Target, a DUF2288 domain-containing protein from Pseudomonadota: MSESVSRETLEKAKLNQETSKIAWSELQRYFAQGVVLRVDDSLDLIDVSYQVSVDNKSAVEAWVEQGVLGAVSDEQAQSWFADDRELWAVVVRPWVLVQERVQERF

Starting binder, a 121-residue nanobody (VHH): QWQLVESGGGLVQAGGSLRLSCTASGRSVSSFANGWYRQTAGNEREWVAFIRTTGILNYADSVKGRFTISRDNAKNTVYLQMNSLKPEDTAVYYCAREEADITSLSFEEYWGQGTPVTVSS

Predicted complex (target, then binder):
Amino acid sequence: MSESVSRETLEKAKLNQETSKIAWSELQRYFAQGVVLRVDDSLDLIDVSYQVSVDNKSAVEAWVEQGVLGAVSDEQAQSWFADDRELWAVVVRPWVLVQERVQERF
Amino acid sequence: QWQLVESGGGLVQAGGSLRLSCTASGRSVSSFANGWYRQTAGNEREWVAFIRTTGILNYADSVKGRFTISRDNAKNTVYLQMNSLKPEDTAVYYCAREEADITSLSFEEYWGQGTPVTVSS
């Protein structure tokens, strides 16, 4: 039986491996550039990052209209800066997708 | 179409000052983040400073306390005031405007042609 793993499955595995915890202070350059995307906790960060990676504009547009995906506001950035918030982050160039986390396991 | 023109570069002695200007044509400099980068031969462009639409300022660690970014909306110009210059600041300085539109997943970069700065010891 030949390999049947989909391209989507492979790319999501790669995105998952590249996802890491990072302090907000380390994202200031990207925030200044306007390329940081806030992902609501209701969404799967890896699923969202995959759809961004394949340029799925209709999926992204729908999430933005629902208010579950969008730019980081100055008010949110100030809150994260105040306690140097740790975020889950994955890069899909030029975008940096971030999602808040609760105190958690590995 | 966006056009950015840098000026103000030149030769200066260490410890001296220069003010770089980046004049935009088209949309206001207050509508998007504006930034300065610099590049030495054989290296990638290095981020220097940004000013966000809200006026919030960000600086690279290597220039904090020495460089100041500002804008003049009436002249549609962004400035980089460079004080206490060091030979390490020698580079071609570029201004950039970066436009991100999350809804359309678009990211556009507009660059000037660069203005060379040489800091002699």
């Amino acid at each position: 039986m030949s390999e049947s793993v989909s391209r989507e499955t492979l790319e999501k595995a790669k995105l998952n491996q590249e996802t890491s915890k990072i302090a907000w202070s380390e994202l200031q350059r990207y925030f200044a550039q306007g390329v940081v995307l806030r992902v609501d906790d209701s969404l799967d960060l890896i699923d969202v990052s995959y759809q961004v990676s394949v340029d799925n504009k209709s999926a992204v547009e729908a999430w933005v209209e629902q208010g579950v995906l969008g730019a980081v506001s100055d008010e949110q950035a100030q809150s994260w800066f105040a306690d140097d918030r740790e975020l889950w982050a994955v890069v899909v160039r030029p975008w940096v997708l971030v999602q808040e986390r609760v105190q958690e396991r590995f | 179409q966006w056009q950015l023109v840098e000026s103000g570069g030149g030769l200066v002695q260490a410890g001296g000052s220069l003010r770089l200007s980046c004049t935009a044509s088209g949309r206001s400099v207050s509508s998007f983040a504006n930034g300065w980068y610099r590049q030495t031969a054989g290296n990638e462009r290095e981020w220097v400073a940004f000013i966000r639409t809200t006026g919030i300022l960000n600086y690279a660690d290597s220039v904090k306390g020495r460089f100041t970014i500002s804008r003049d909306n009436a002249k549609n110009t962004v400035y980089l005031q460079m004080n206490s210059l060091k030979p390490e600041d020698t580079a071609v300085y570029y201004c950039a405007r970066e436009e991100a539109d999350i809804t359309s997943l678009s990211f556009e970069e507009y660059w000037g042609q660069g203005t060379p700065v040489t800091v002699s010891s």

The site ran from a target helix bearing R29, F31, A32 and Q33 to the acidic D74 on one side, and to a mostly hydrophobic patch of V35, L37, V60, P94 and W95 on the other. The nanobody's CDR2 met the helix and D74, its framework residues Y37 and W47 also touched the helix, and its CDR3 lay across Q33 and the patch. Residues are numbered sequentially along each chain, not by an antibody scheme.

All structures and binding changes here were computed, and none was measured at the bench. Each variant was built on the best design up to that point, called the parent sequence, and ranked against it.

The first variant combined R52E, N58D and I102F, and was predicted to be strongly deleterious. In the parent sequence, R52 in CDR2 formed a salt bridge with target D74, hydrogen-bonded to the backbone of target F31, and lay against F31 and A32. Binder N58 also touched A32, while I102 in CDR3 rested on target L37 and W95. The variant could not be placed reliably on the target. An acid at position 52 would plausibly repel D74, but the three swaps were not separated here.

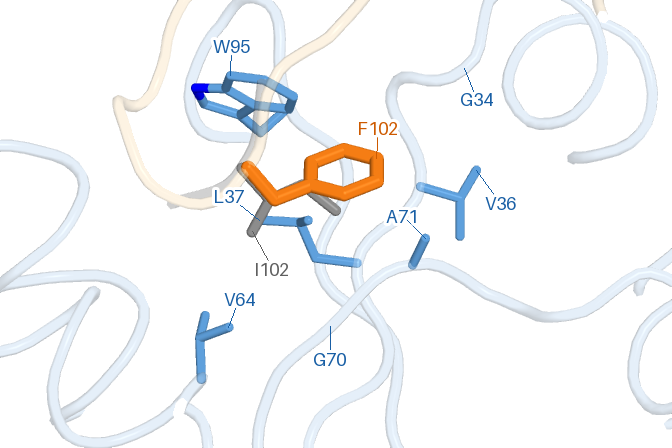
I102F near target L37, V64 and W95, with the old side chain in gray, the new one in orange and target residues in blue. Throughout, dashed lines are the polar contacts of just the one model drawn; the text follows the consensus of the predictions, so the two can differ.

T103W was expected to reduce affinity sharply. The threonine in CDR3 had only grazed target K57, E61 and V64, and with tryptophan there, no dependable complex emerged. The rigid indole may have been too bulky for the space beside that helix.

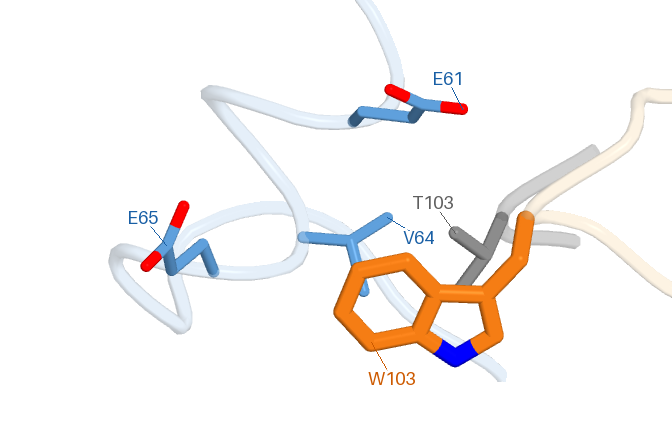
T103W beside target E61, V64 and E65.

Swapping isoleucine for its isomer, I102L, was predicted to weaken binding greatly. I102 had sat against target L37 and W95, whereas the leucine variant had no convincing binding mode. Since size and hydrophobicity hardly changed, the likely issue was shape: isoleucine branches at the beta carbon, which affects both its fit and the local backbone.

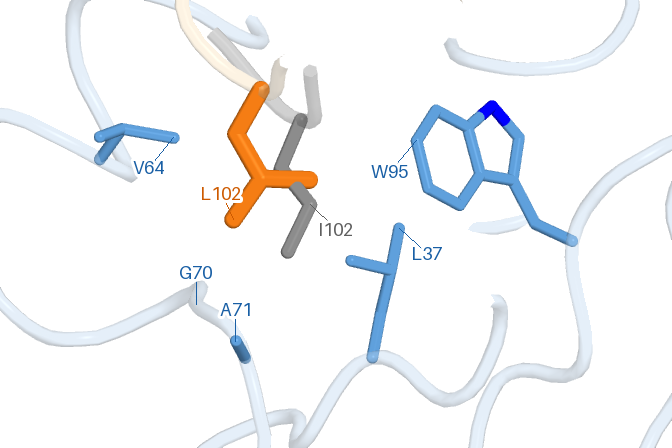
I102L among target L37, V64, G70, A71 and W95.

S104E was predicted to be beneficial, and it joined the parent sequence. Both serine and glutamate at this CDR3 position made only glancing contact with target K57, so a salt bridge was not the explanation. The neighbouring binder residue T103 did settle onto target V64, which suggests a small adjustment of the loop.

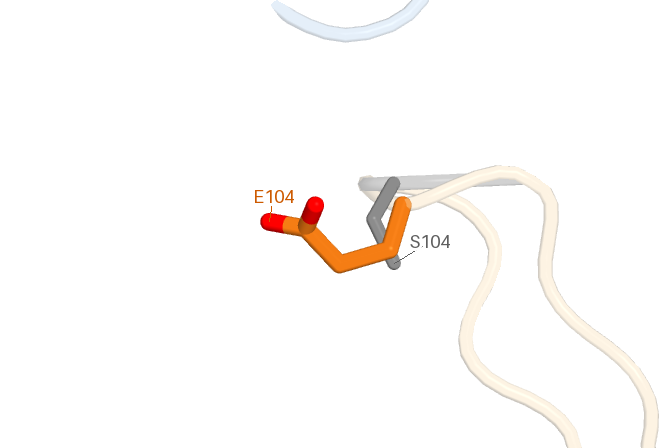
S104E, with no target residue near enough to be drawn.

For S106G, the prediction was a large loss of affinity. S106 had merely brushed target W95, yet the glycine variant found no well-defined position on the target. Glycine frees the backbone, so it may have loosened the stretch of CDR3 that presented L105 and F107.

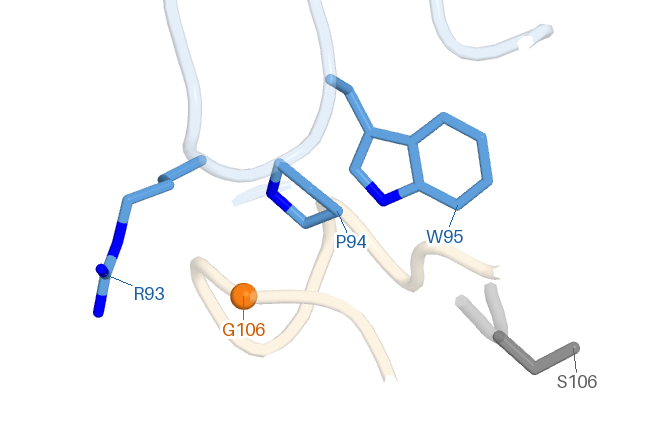
S106G laid onto the parent's pose, near target R93, P94 and W95.

E98Q came out as neutral in the prediction and was not kept. Acid and amide both lay against target Q33, suggesting that this CDR3 position did not need a charge. Other contacts shifted both ways: binder I56 reached target Q78, for example, while binder Y37 lost its hydrogen bond to Q33.

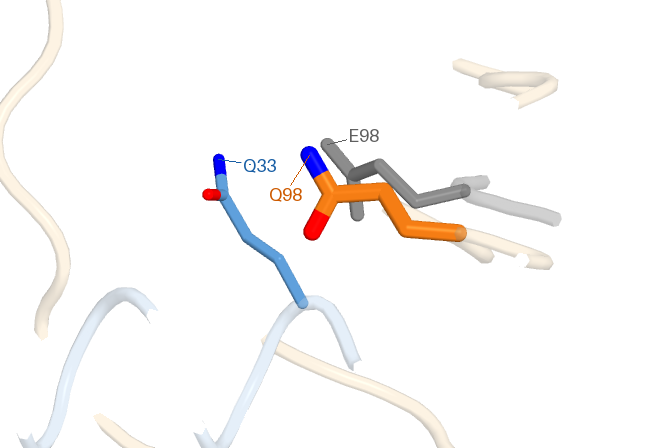
E98Q next to target Q33.

I102F, now on its own, was predicted to be highly deleterious. The isoleucine's fit against target L37 and W95 gave way to a complex too uncertain to interpret. Together with the leucine result, this suggested that hydrophobicity alone was not enough at position 102. It also meant that the first variant's failure could not be pinned on its two acidic swaps.

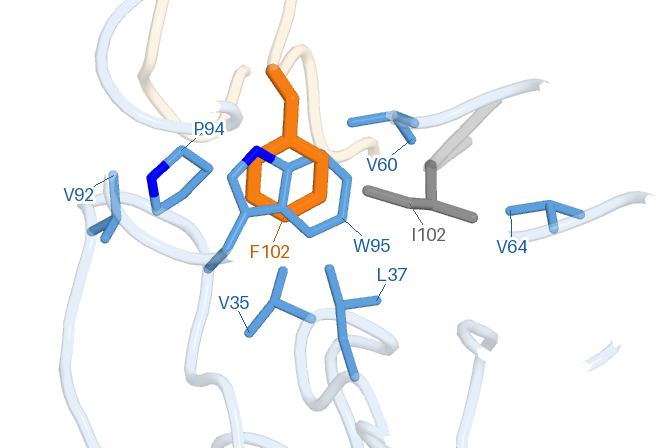
I102F superimposed on the parent's pose, with target V35, L37, V60, V64 and W95.

D101L was expected to reduce affinity by a wide margin. The aspartate had minimal contact with target W95, and the leucine variant gave no trustworthy arrangement, so the contacts do not explain the loss. One possibility is that aspartate helped shape the CDR3 turn leading into I102.

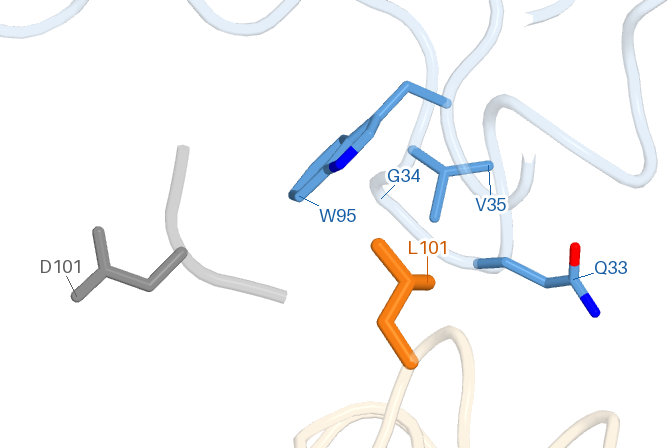
D101L laid onto the parent's pose, near target Q33, G34, V35 and W95.

With F107L, predicted binding was essentially unchanged, and phenylalanine stayed. Leucine covered the same target residues, V35 and P94, as the ring had. This part of the patch apparently accepted a sizeable hydrophobic side chain whether or not it was aromatic.

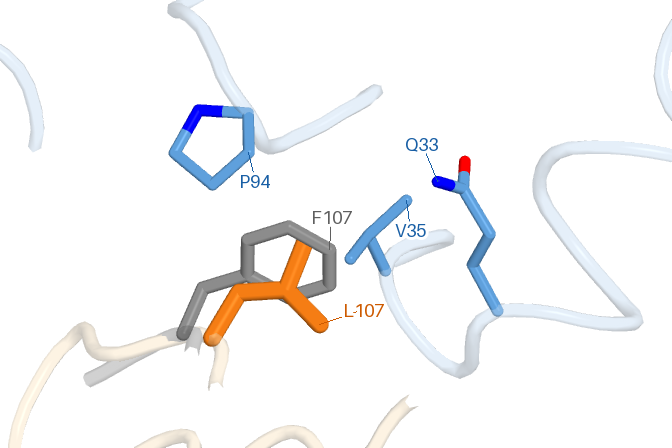
F107L beside target Q33, V35 and P94.

In CDR2, I56F was predicted to strengthen binding and was carried forward. Isoleucine had rested only on target D74, whereas phenylalanine spanned target F31, D74, A77 and Q78. A broad, flat ring probably suited this surface because it could bridge two helices. Among other shifts, binder I102 picked up target V64, and binder Y37 lost its hydrogen bond to target Q33.

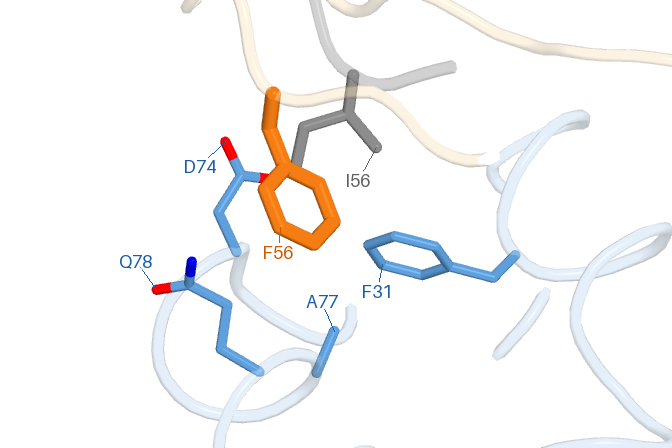
I56F with target F31, D74, A77 and Q78.

R52Q was predicted to weaken binding severely. Arginine had supplied the salt bridge to target D74 and the hydrogen bond to the backbone of target F31, and without it the nanobody had no reliable placement. Glutamine can still donate hydrogen bonds but is shorter and uncharged, which points to a need for positive charge, reach or both.

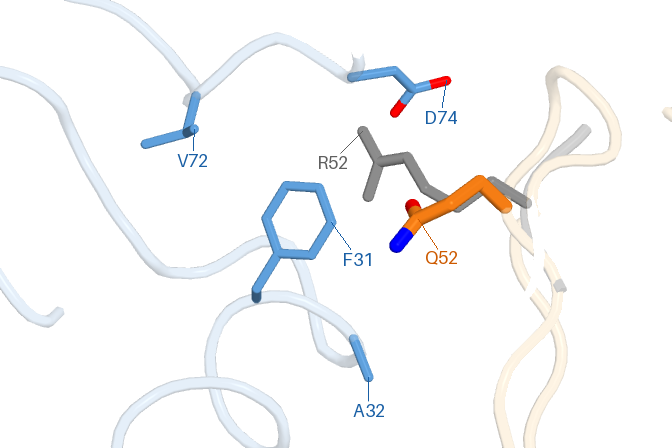
R52Q overlaid on the parent's pose, with target F31, A32, V72 and D74.

The pair F50M and L105K was expected to be very deleterious. F50 in CDR2 had lain on target F31 and A32, and L105 in CDR3 on target D55, K57, V60 and W95. No credible complex was obtained for the variant. Lysine might have been costly to bury beside V60 and W95, close to the like-charged K57, although losing the ring at position 50 could also have mattered.

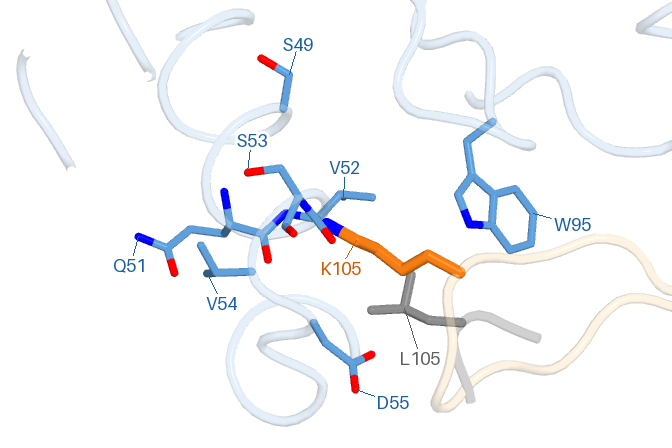
L105K laid onto the parent's pose, near target V52, D55 and W95.

Together, F50I, T103Y and F107V were predicted to reduce affinity substantially. Binder I50 kept target A32 but lost the contact with F31. Y103 touched target E61 as well as V64, and V107 held target V35 and P94 while trading Q33 for W95. Binder E104 even gained a salt bridge to target K57, so new contacts were no guarantee of a better design. Shrinking two aromatic residues or adding a ring at position 103 may have spoiled the fit, but no single cause was isolated.

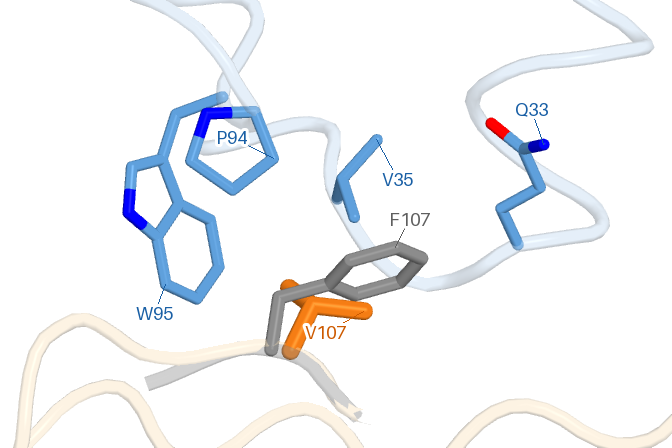
F107V among target Q33, V35, P94 and W95.

The CDR2 swaps R52K, F56W and N58V were expected to enhance affinity, and all three entered the parent sequence. Lysine kept the salt bridge to target D74 and lay on F31 and A32, but lacked arginine's backbone hydrogen bond. Set beside R52Q, that suggests the charge mattered more than that bond. W56 covered the same target residues as phenylalanine had, while V58 replaced a hydrogen bond to target Q28 with nonpolar contact against Q28 and A32. Binder A33, Y37 and F50 also engaged target Q33. The predicted gain belonged to the set as a whole.

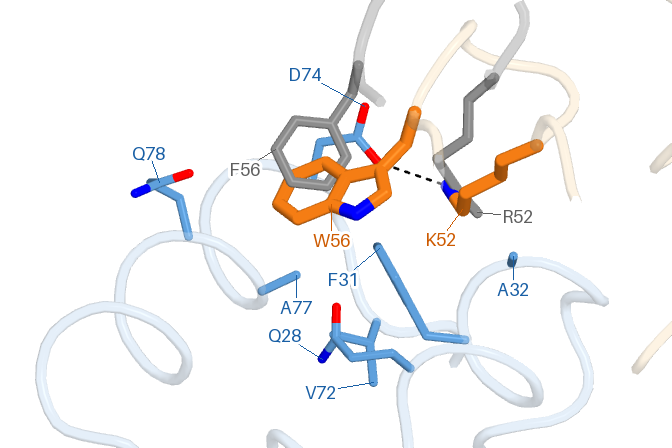
F56W and R52K with target F31, A32, D74, A77 and Q78.

T103E was predicted to be neutral, so threonine remained. Where threonine had only skimmed target K57 and V64, glutamate pressed against V64 but brought its charge close to target E61. Better packing and repulsion may have cancelled out.

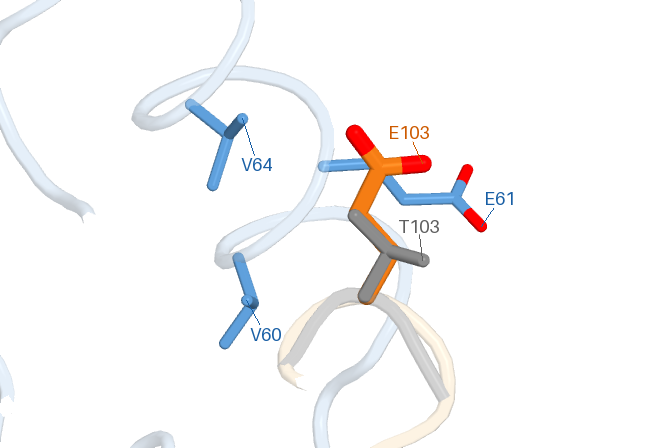
T103E near target V60, E61 and V64.

In CDR1, A33Y was predicted to weaken binding and was dropped. The alanine had sat against target Q33, and tyrosine kept that contact while extending to target G34. Nothing in those contacts clearly accounts for the loss, though a large ring may have crowded Q33, which several binder side chains already surrounded.

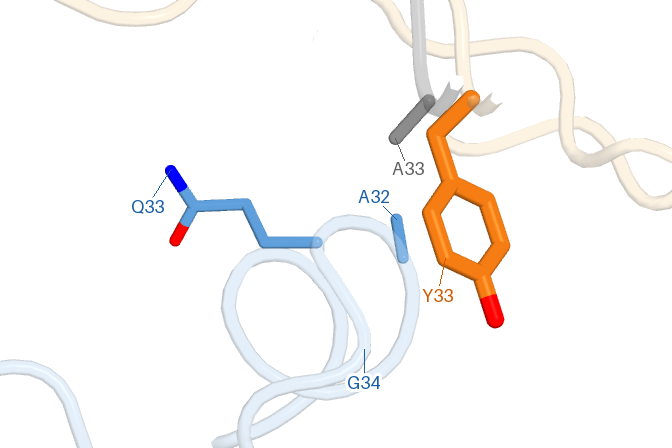
Binder swap A33Y beside target A32, Q33 and G34.

A variant carrying T54N, E104L and S106D was expected to lose a great deal of affinity. T54 in CDR2 had touched and hydrogen-bonded to target D74, whereas E104 and S106 had only fringe contacts with target K57 and W95, respectively. The variant's binding mode was uncertain. Disturbing the bond to D74 is a tempting explanation, but positions 104 and 106 had each already influenced the predictions despite their light contacts.

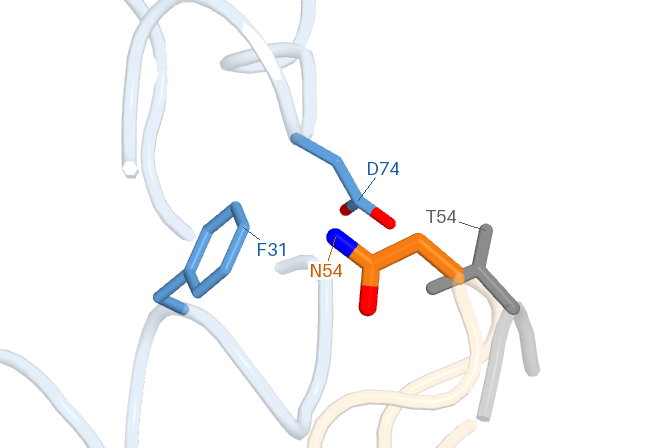
T54N superimposed on the parent's pose, with target F31 and D74.

E98N with T103L was predicted to be beneficial, and this variant became the parent sequence. The shorter asparagine preserved the hydrogen bond to target Q33 while giving up glutamate's packing against it. Leucine lay on target E61 and V64, where threonine had hardly reached the helix, and binder F50 gained contact with target R29. Leucine plausibly covered V64 without glutamate's charge or tryptophan's bulk, though neither swap was tried alone.

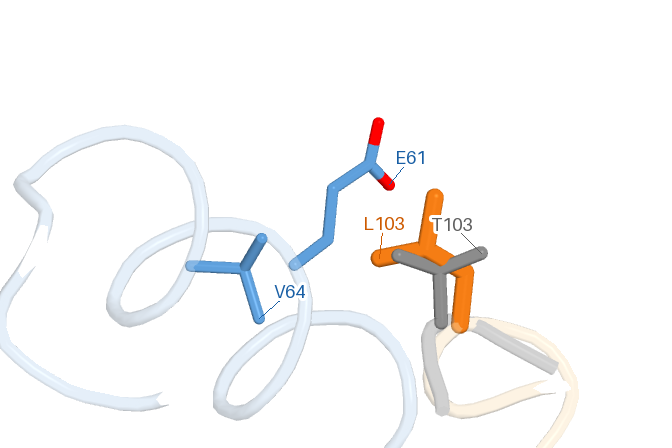
T103L against target E61 and V64.

E104Q made no appreciable difference to predicted binding and was not adopted. Either side chain only skirted target D55 and K57. The earlier advantage of glutamate over serine therefore probably owed more to side-chain length or loop conformation than to negative charge.

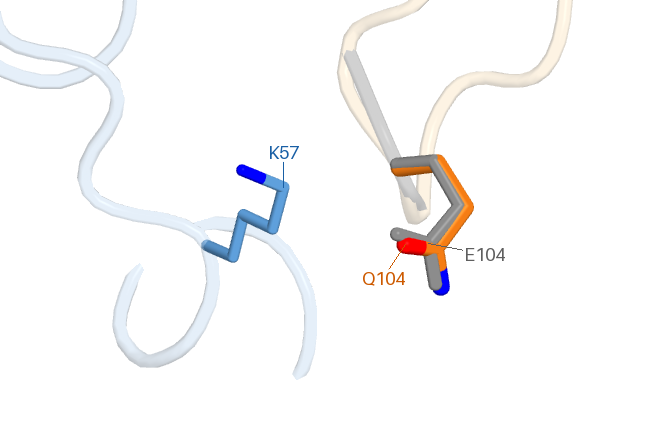
E104Q near target K57.

The best design overall was the variant that added E98N and T103L. It differed from the start by R52K, I56W, N58V, E98N, T103L and S104E, had a confidently modelled interface, and was predicted to bind far better.

Its sequence: QWQLVESGGGLVQAGGSLRLSCTASGRSVSSFANGWYRQTAGNEREWVAFIKTTGWLVYADSVKGRFTISRDNAKNTVYLQMNSLKPEDTAVYYCARNEADILELSFEEYWGQGTPVTVSS

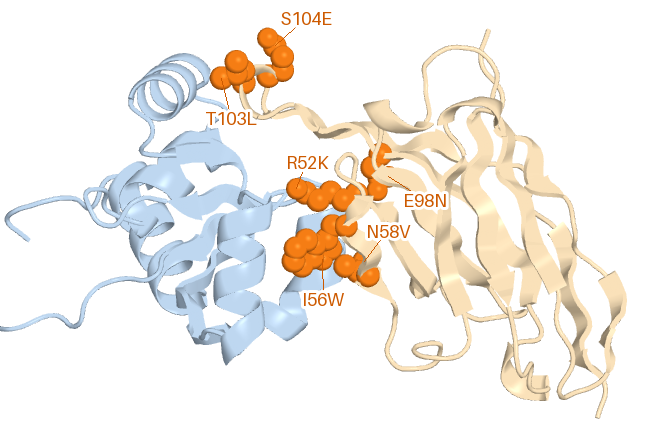
The whole final complex, with the target in pale blue, the binder in pale orange and side chains that differ from the start as orange spheres.

Around target D74, the predictions favored a positive side chain at binder position 52 and a large aromatic at 56, reaching from target F31 to A77 and Q78. T54 hydrogen-bonded to D74 in the best design, with V58 against target Q28 and A32. Around target Q33, they favored a small residue at binder position 33 and a polar partner at 98, charged or not, with binder Y37, W47 and F50 completing the contacts to R29 and Q33.

On the hydrophobic patch, the preferred CDR3 had isoleucine at 102 against target L37 and V64, and phenylalanine or leucine at 107 over target V35 and P94. It also placed L103 on target V64 and L105 on target V60 and W95, though the evidence for those leucines came from combined swaps. Glutamate or glutamine served equally at 104.

The predictions argued against removing the positive charge at 52, replacing I102 with leucine or phenylalanine, and putting large rings at 33 or 103. They also favored leaving D101 and S106 alone: both scarcely met the target, yet a single swap at either was predicted to weaken binding greatly.